# Designing a minibinder against a Spirosoma RiboL-PSP-HEPN domain-containing protein

The target is a RiboL-PSP-HEPN domain-containing protein from Spirosoma, and the sequence shown may be a single domain of it.

Target sequence: MKDIVEQLFTKAQAHKESYNTFSDRDIRTSFFGTMVNQCATVHINLTINERYIEEGSKACRTLFANDQGRVDNYKHHFTQNCRELIVEAALFQSELVFRTLSANLTGNDIYDGSTLPQLVSRLFVDTENNWQKEESKLVILLSTIRNTIHTGGVYFKKTAGDTKDFKGNNYTFTYGKPPTFSEGITILDLVSEFFDAMKVLFDSPNIASIGPLEHPNYHAIEE

Starting binder sequence: MTVKEQIIQALQEIAAELRAQGTGSSNTLAAATEALVEVVKEDDSENDADFAPIQDVVRLLNRAL

Structure prediction before any mutation:
Amino acid sequence: MKDIVEQLFTKAQAHKESYNTFSDRDIRTSFFGTMVNQCATVHINLTINERYIEEGSKACRTLFANDQGRVDNYKHHFTQNCRELIVEAALFQSELVFRTLSANLTGNDIYDGSTLPQLVSRLFVDTENNWQKEESKLVILLSTIRNTIHTGGVYFKKTAGDTKDFKGNNYTFTYGKPPTFSEGITILDLVSEFFDAMKVLFDSPNIASIGPLEHPNYHAIEE
Amino acid sequence: MTVKEQIIQALQEIAAELRAQGTGSSNTLAAATEALVEVVKEDDSENDADFAPIQDVVRLLNRAL
Repeated sequence: MKDIVEQLFTKAQAHKESYNTFSDRDIRTSFFGTMVNQCATVHINLTINERYIEEGSKACRTLFANDQGRVDNYKHHFTQNCRELIVEAALFQSELVFRTLSANLTGNDIYDGSTLPQLVSRLFVDTENNWQKEESKLVILLSTIRNTIHTGGVYFKKTAGDTKDFKGNNYTFTYGKPPTFSEGITILDLVSEFFDAMKVLFDSPNIASIGPLEHPNYHAIEE
Repeated sequence: MTVKEQIIQALQEIAAELRAQGTGSSNTLAAATEALVEVVKEDDSENDADFAPIQDVVRLLNRAL
């Protein structure tokens, strides 16, 4: 996990730097800047946990009464929370970006009642406009993962289940079960692809033609 | 500041940021980070090399800011 989180940090930082002609408060720079901070936060925590949380250690005696079952349970939940923090931050920040861009392009209110699929369909446009464009599929896949996190890591949306595809891979959600890819690094690999998808969005002709566009919360902070 | 003190300060800032986010996952990670601050404080090593892997991560974070 630590190595993939470092790779996420490095990618987010490189993408942030590609927008260095914009202020740090611009929605493009702010998106990647937030991801840099979240990945660094997780990486520091993983590094310190690896150093100090060991069988028979002072930390195990102090925090867990030297009970290996409590240590193992802690490590499992800690790892899960690290993945969830990164996924939730990526989607929360991206939804705000999508609403801000959509409002700029359409002249509508930022909270106009558009659903995430509607925002994605409006924004991920090219000459061959296709709802099944790989970037759009990825956003919907990650949204389904985030919604599963909110129901305790177990899929409860459709009793028949669901299968999402992305870049020739199938991601299966089975009713009443955690997704088989919810553990390990698969979700974080999808976040890595998502950082590239967001860069594709920002560099697309219709978005790249937008001038500086500050995040609304920074505007309120300046007052 | 010593390397150990720099790490403690960075962890305390991270825990405060996670508390400010206020989600279930961020609050759980904040609590874990706060507990790790106490573990690092109780590490009586005076050899800065023992903290080098953590210092590299702190330096990476500082370059991002």

All structures and binding outcomes here are computer predictions, and none comes from a laboratory measurement.

1. What does F51->W, in the binder's third helix, do to predicted binding? It leaves it about level with the reference, meaning the best design so far, which here is the starting binder. The model cannot place the starting binder on the target with confidence, so F51 has no reliable contacts to compare. The larger tryptophan ring only grazes the target's Y52, and the change is not kept.

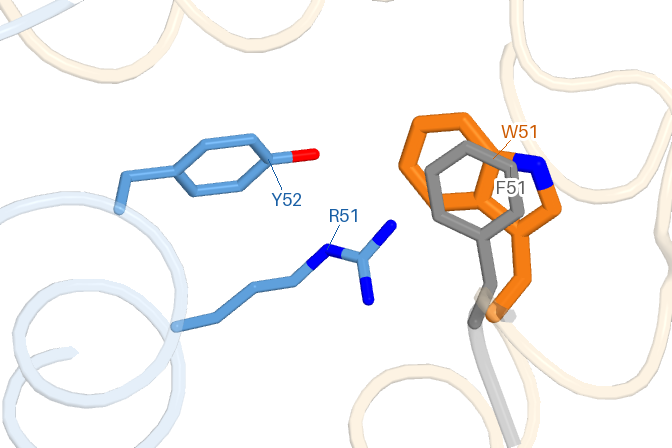
F51->W is shown beside the target's R51 and Y52, with the old side chain in gray, the new one in orange and target residues in blue, as in all the close-ups. Here and below, any dashes link polar atoms that lie close in one sampled model; the text goes by what most predictions agree on, which may be fewer bonds.

2. How does the binder fare with A35->W in its second helix? The variant scores about the same as the reference. Tryptophan replaces a methyl group with a broad ring, which lies against the target's I53, L63, F64 and Y74. This largely hydrophobic patch would seem to suit it, so the contacts do not explain the lack of gain. The binder keeps A35.

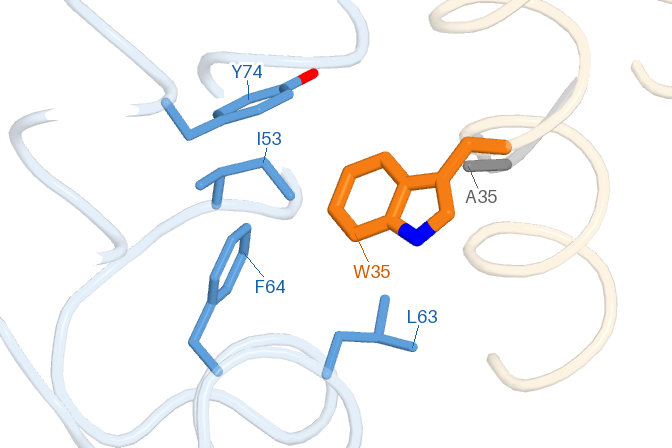
A35->W is shown with the target's I53, L63, F64 and Y74.

3. What follows from V40->Q, also in the second helix? Computed binding goes down. A small hydrophobic side chain becomes longer and polar, but neither the variant nor the reference has a trustworthy position on the target, so no particular contact can be blamed. V40 stays.

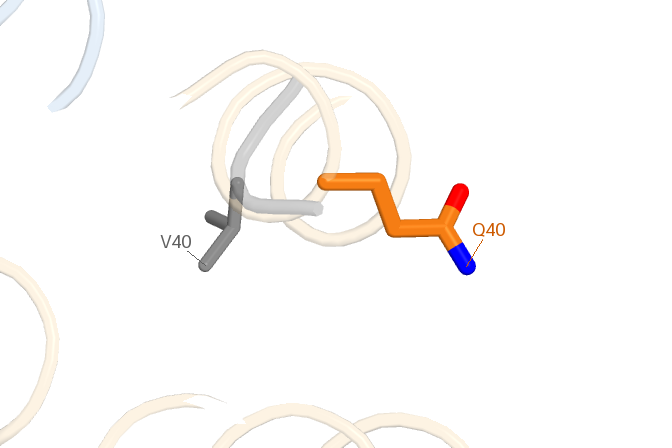
V40->Q is shown with the old binder laid onto the new pose, and no target residue is near enough to draw.

4. Does Q12->E, in the binder's first helix, alter predicted binding? It makes no appreciable difference. Glutamate is close to glutamine in shape and adds a negative charge. The binder's placement is uncertain with either residue, so no partner for that charge can be identified, and the change is dropped.

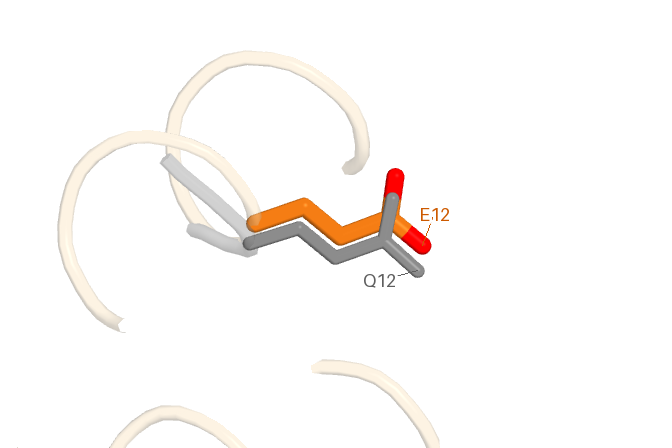
Q12->E is shown, with no target residue close enough to appear.

5. What is the effect of I7->L in the same helix? Computed binding is essentially unchanged. The two side chains are hydrophobic isomers that differ in where they branch, and the new leucine makes no consistent contact with the target. The starting binder remains the reference.

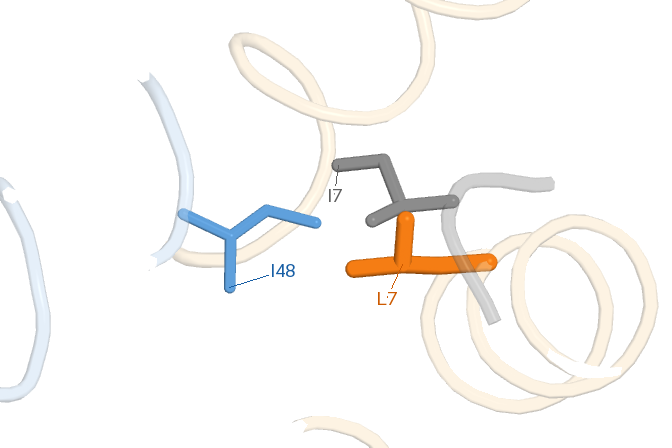
I7->L is shown near the target's I48.

6. How does P53->D, in the binder's third helix, compare? This variant is predicted to bind more tightly. Where the proline-containing design had no dependable placement, D53 now forms a salt bridge with the target's R51. Pairing a carboxylate with this positively charged arginine plausibly helps fix the binder's position. Removing proline, which tends to disturb a helix, may contribute too. The variant becomes the reference.

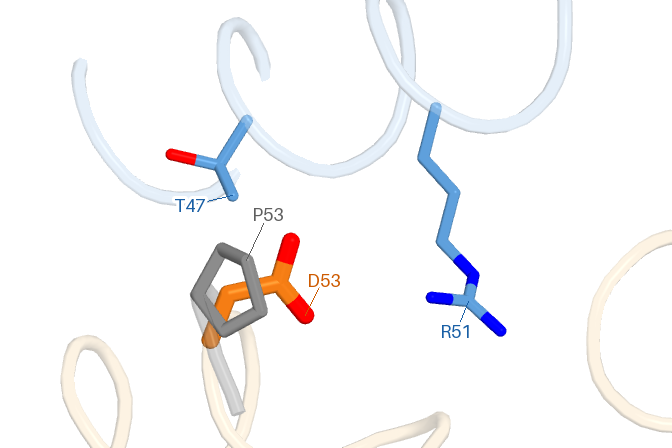
P53->D is shown with the target's T47 and R51.

7. What happens with D50->P, about one helical turn earlier? Computed binding falls sharply. In the reference, the binder's D50 makes a backbone hydrogen bond to the target's R51, whereas the proline variant can no longer be placed with confidence. Proline restricts the backbone and has no amide hydrogen, so it may distort the stretch that meets R51. D50 is retained.

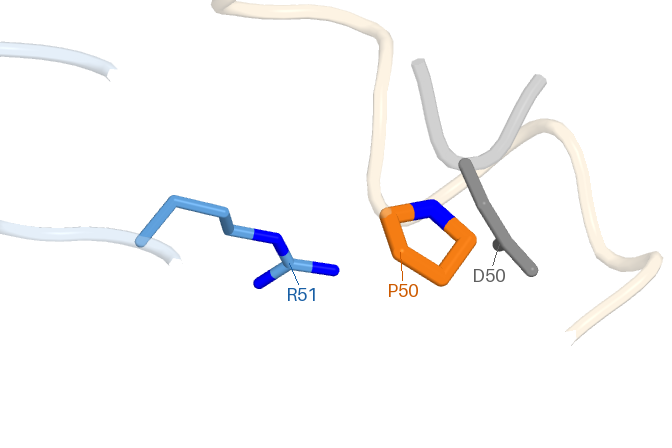
D50->P is shown with the target's R51.

8. Where does E42->I, in the binder's second helix, leave the design? It is a far better predicted binder. E42 lay against the target's K58, forming a salt bridge and a backbone hydrogen bond with it. I42 instead nestles against the target's A59, T62 and L63, and covering this mostly nonpolar surface appears to be worth more than the exposed charge pair.

Other contacts along the helix shift as well. The binder's L29 moves from the target's N45 to L85, binder T33 settles against N45, and binder A32 gains a backbone hydrogen bond to the target's Y74. Binder S25 loses its hydrogen bond to the target's E84. The gain may therefore reflect a reseating of the whole helix. This variant is the new reference.

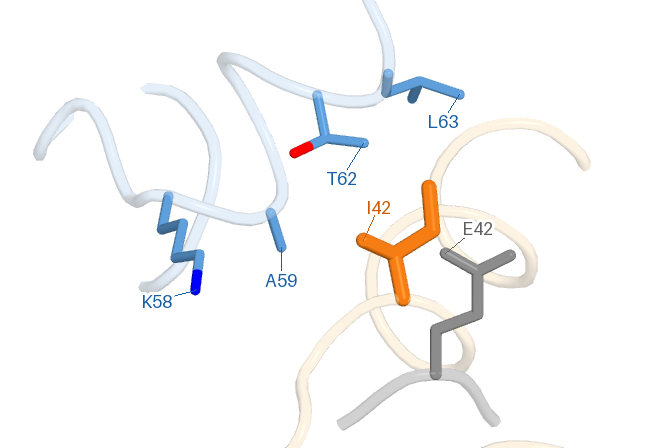
E42->I is shown with the target's K58, A59, T62 and L63.

9. What comes of D50->G + A64->G, at opposite ends of the binder's third helix? The variant scores far below the reference. G50 preserves the backbone hydrogen bond to the target's R51. A64 only brushed the target's V36, N37 and A40, and G64 is similarly marginal against G33, V36 and N37. Elsewhere, the salt bridge from binder D53 to R51 disappears, as does the packing of binder L36 on the target's F78. Glycine makes a backbone more flexible and may loosen the helix, but the loss cannot be assigned to either change alone. Neither is kept.

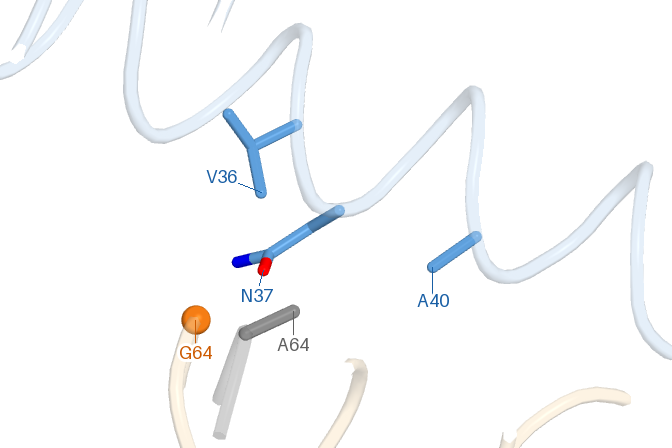
A64->G is shown with the target's V36, N37 and A40.

10. How does predicted binding respond to T28->Q, early in the binder's second helix? It goes up. T28 rested on the target's N81, while Q28 makes only glancing contact with N81 and E84, and the nearby binder residue S25 comes to rest on E84. The contacts at position 28 do not themselves account for the gain. Glutamine favors a helix more than threonine does and is compatible with these polar neighbors, which may help. The change is carried forward.

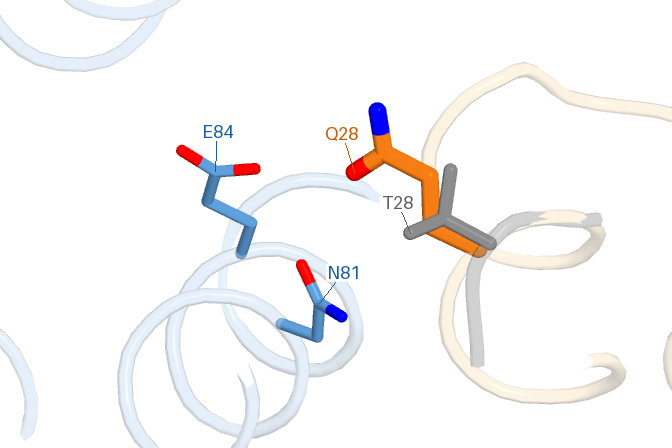
T28->Q is shown with the target's N81 and E84.

11. What does T33->R do in the middle of that helix? The variant is predicted to bind much more weakly. The binder's T33 both packs against the target's N45 and hydrogen-bonds to it, and with arginine there the model loses confidence in the binder's placement. A long, charged side chain probably cannot fit where a compact hydroxyl-bearing one sits so closely. T33 stays.

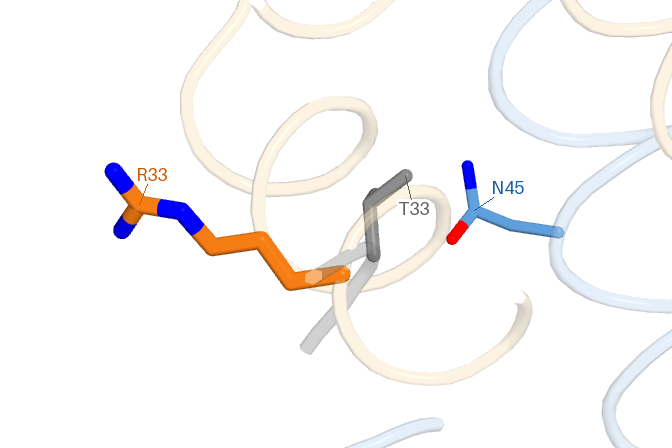
T33->R is shown with the target's N45, with the variant laid onto the earlier design's pose.

12. How does L36->I, one turn further along, turn out? Computed binding drops steeply. The binder's L36 touches the target's N45, I48, N49, I53 and F78, while isoleucine keeps I48, N49 and I53 but misses N45 and F78. Binder A32 also loses its packing on F78 and its backbone hydrogen bond to Y74, and binder L29 leaves the target's L85. New contacts from binder Q28 to the target's N81 and from binder I42 to the target's K58 do not compensate. Isoleucine branches closer to the backbone, so this site seems to need leucine's shape as well as its hydrophobicity. L36 is retained.

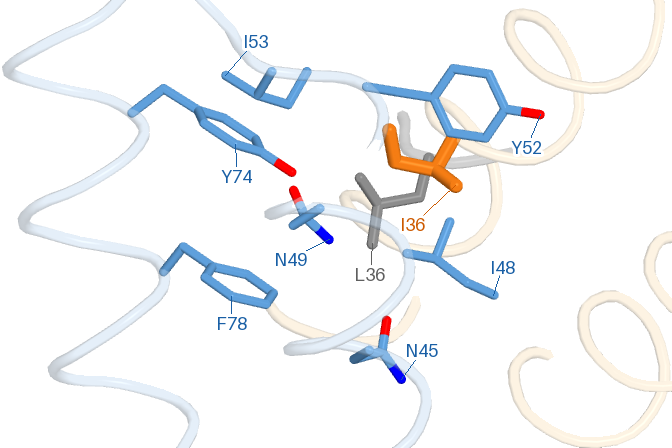
L36->I is shown with the target's N45, I48, N49, Y52, I53, Y74 and F78.

13. What is the result of F51->V in the binder's third helix? It gives a much poorer predicted binder. In the current reference, F51 lies against the target's R51, but the shorter valine has no lasting contact with the target. Binder A32 loses its hydrogen bond and packing with the target's Y74, and binder S25 slips off the target's E84. The variant does gain salt bridges, from binder D44 to the target's K58 and from binder D50 to R51, and binder V39 meets the target's I53, yet these do not offset the losses. A large ring may help hold the binder in position, which would fit the neutral result for tryptophan, although that was tried in the starting design. F51 stays.

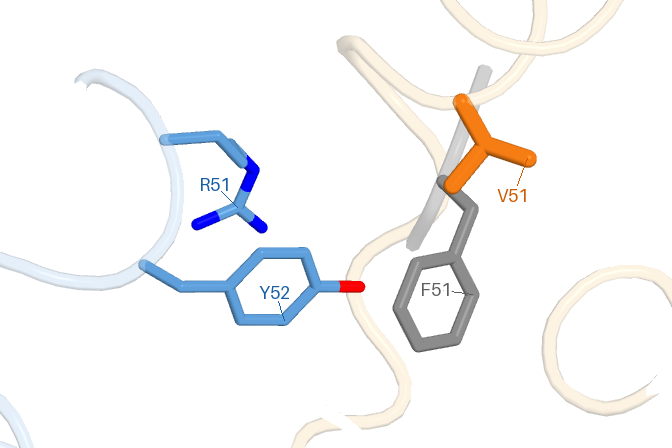
F51->V is shown with the target's R51 and Y52.

14. How does the design do with A35->L + L60->H, in its second and third helices respectively? It scores above the reference. A35 touched only the target's Y74, while L35 extends to L63 and F64 too. L60 packed against the target's F9, whereas the more polar H60 merely skims E6. Binder L65 gains contact with the target's V36, and binder V39 loses contact with the target's C60. Fuller coverage of the hydrophobic patch is a tempting explanation, but tryptophan reached that patch in the starting design without benefit, and neither of these changes is tested alone. Both are carried forward.

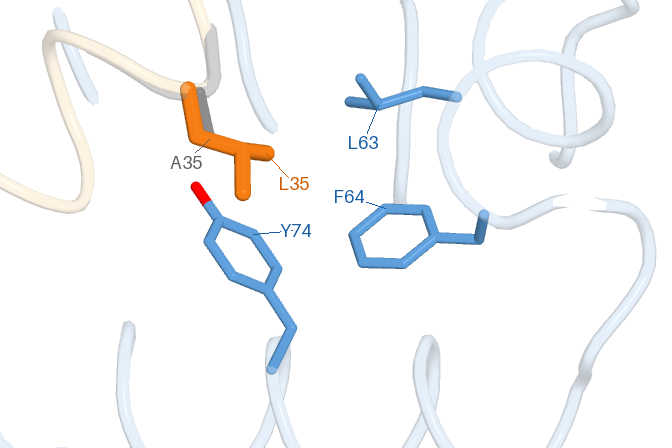
A35->L is shown with the target's L63, F64 and Y74.

15. What happens when the binder then takes L35->R? Predicted binding holds about steady. R35 still lies against the target's L63 and Y74, presumably through the nonpolar part of its side chain, but no longer touches F64. Binder E38 picks up a contact with L63. Position 35 thus appears to tolerate quite different side chains, and the F64 contact seems dispensable. The reference keeps L35.

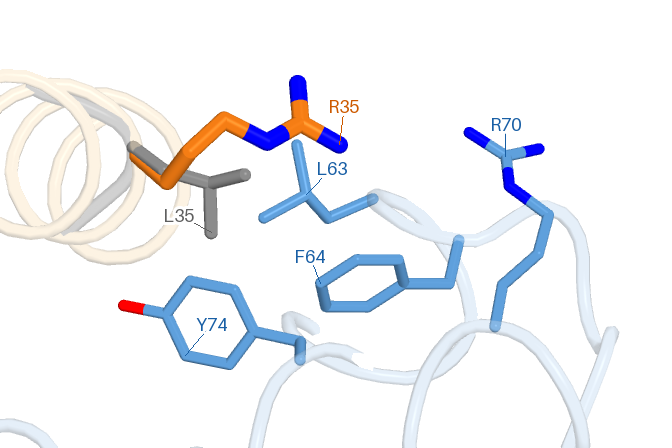
L35->R is shown with the target's L63, F64, R70 and Y74.

16. What does V57->I do in the binder's third helix? The variant is predicted to bind more weakly. Both side chains rest on the target's T47, so the added carbon finds no new partner. Farther away, binder S25 loses a hydrogen bond to the target's E88 and binder L65 loses the target's V36, while binder L29 gains contact with the target's N45. The extra bulk may nudge the binder out of its preferred position. V57 is retained.

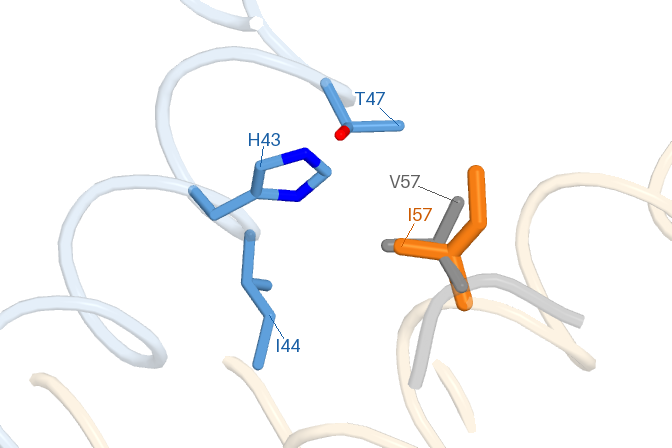
V57->I is shown with the target's H43, I44 and T47.

The best design overall is variant 14, which carries T28->Q + A35->L + E42->I + P53->D + L60->H. It is a far better predicted binder than the starting design, and its interface is modelled with confidence.

Final binder sequence: MTVKEQIIQALQEIAAELRAQGTGSSNQLAAATELLVEVVKIDDSENDADFADIQDVVRHLNRAL

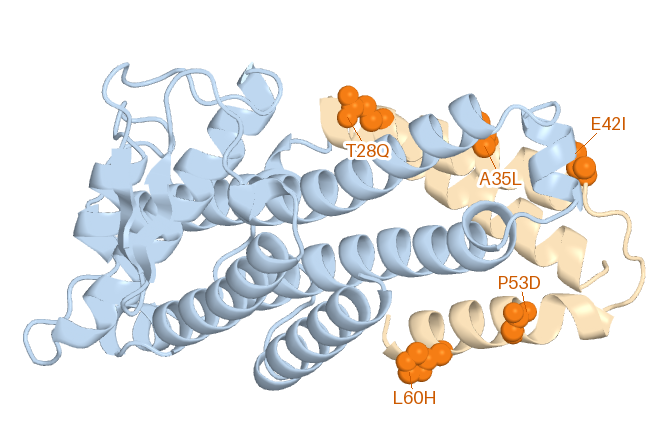
The whole final complex is shown with the target in pale blue, the binder in pale orange and the side chains that differ from the start as orange spheres.

For this target, the predictions favor a closely fitted, largely hydrophobic face on the binder's second helix. They favor leucine at binder position 36, against the target's N45, I48, N49 and F78, and a nonpolar residue such as isoleucine at 42, against the target's A59, T62 and L63. At binder position 33 they favor a compact residue such as threonine that can hydrogen-bond to N45. Binder position 35 accepts leucine or arginine, and glutamine is preferred to threonine at 28. The binder's L29, A32, V39 and V40 complete this face.

On the third helix, the predictions favor an acidic residue at binder position 53 to pair with the target's R51, an undisturbed backbone at 50 to hydrogen-bond to that arginine, and valine at 57 against the target's T47. They also favor keeping the aromatic ring at binder position 51, although it is not among the final design's direct contacts. Untested parts of the modelled interface include binder L11, I14 and L18 along the target's I48, I44 and T41, and binder L61 against the target's F9, A40, H43 and I44.

The predictions argue against arginine at binder position 33, glutamine at 40, proline at 50, valine at 51 and glycines placed together at 50 and 64. They also disfavor isoleucine at 36 or 57, where even a conservative swap disturbs contacts some distance away.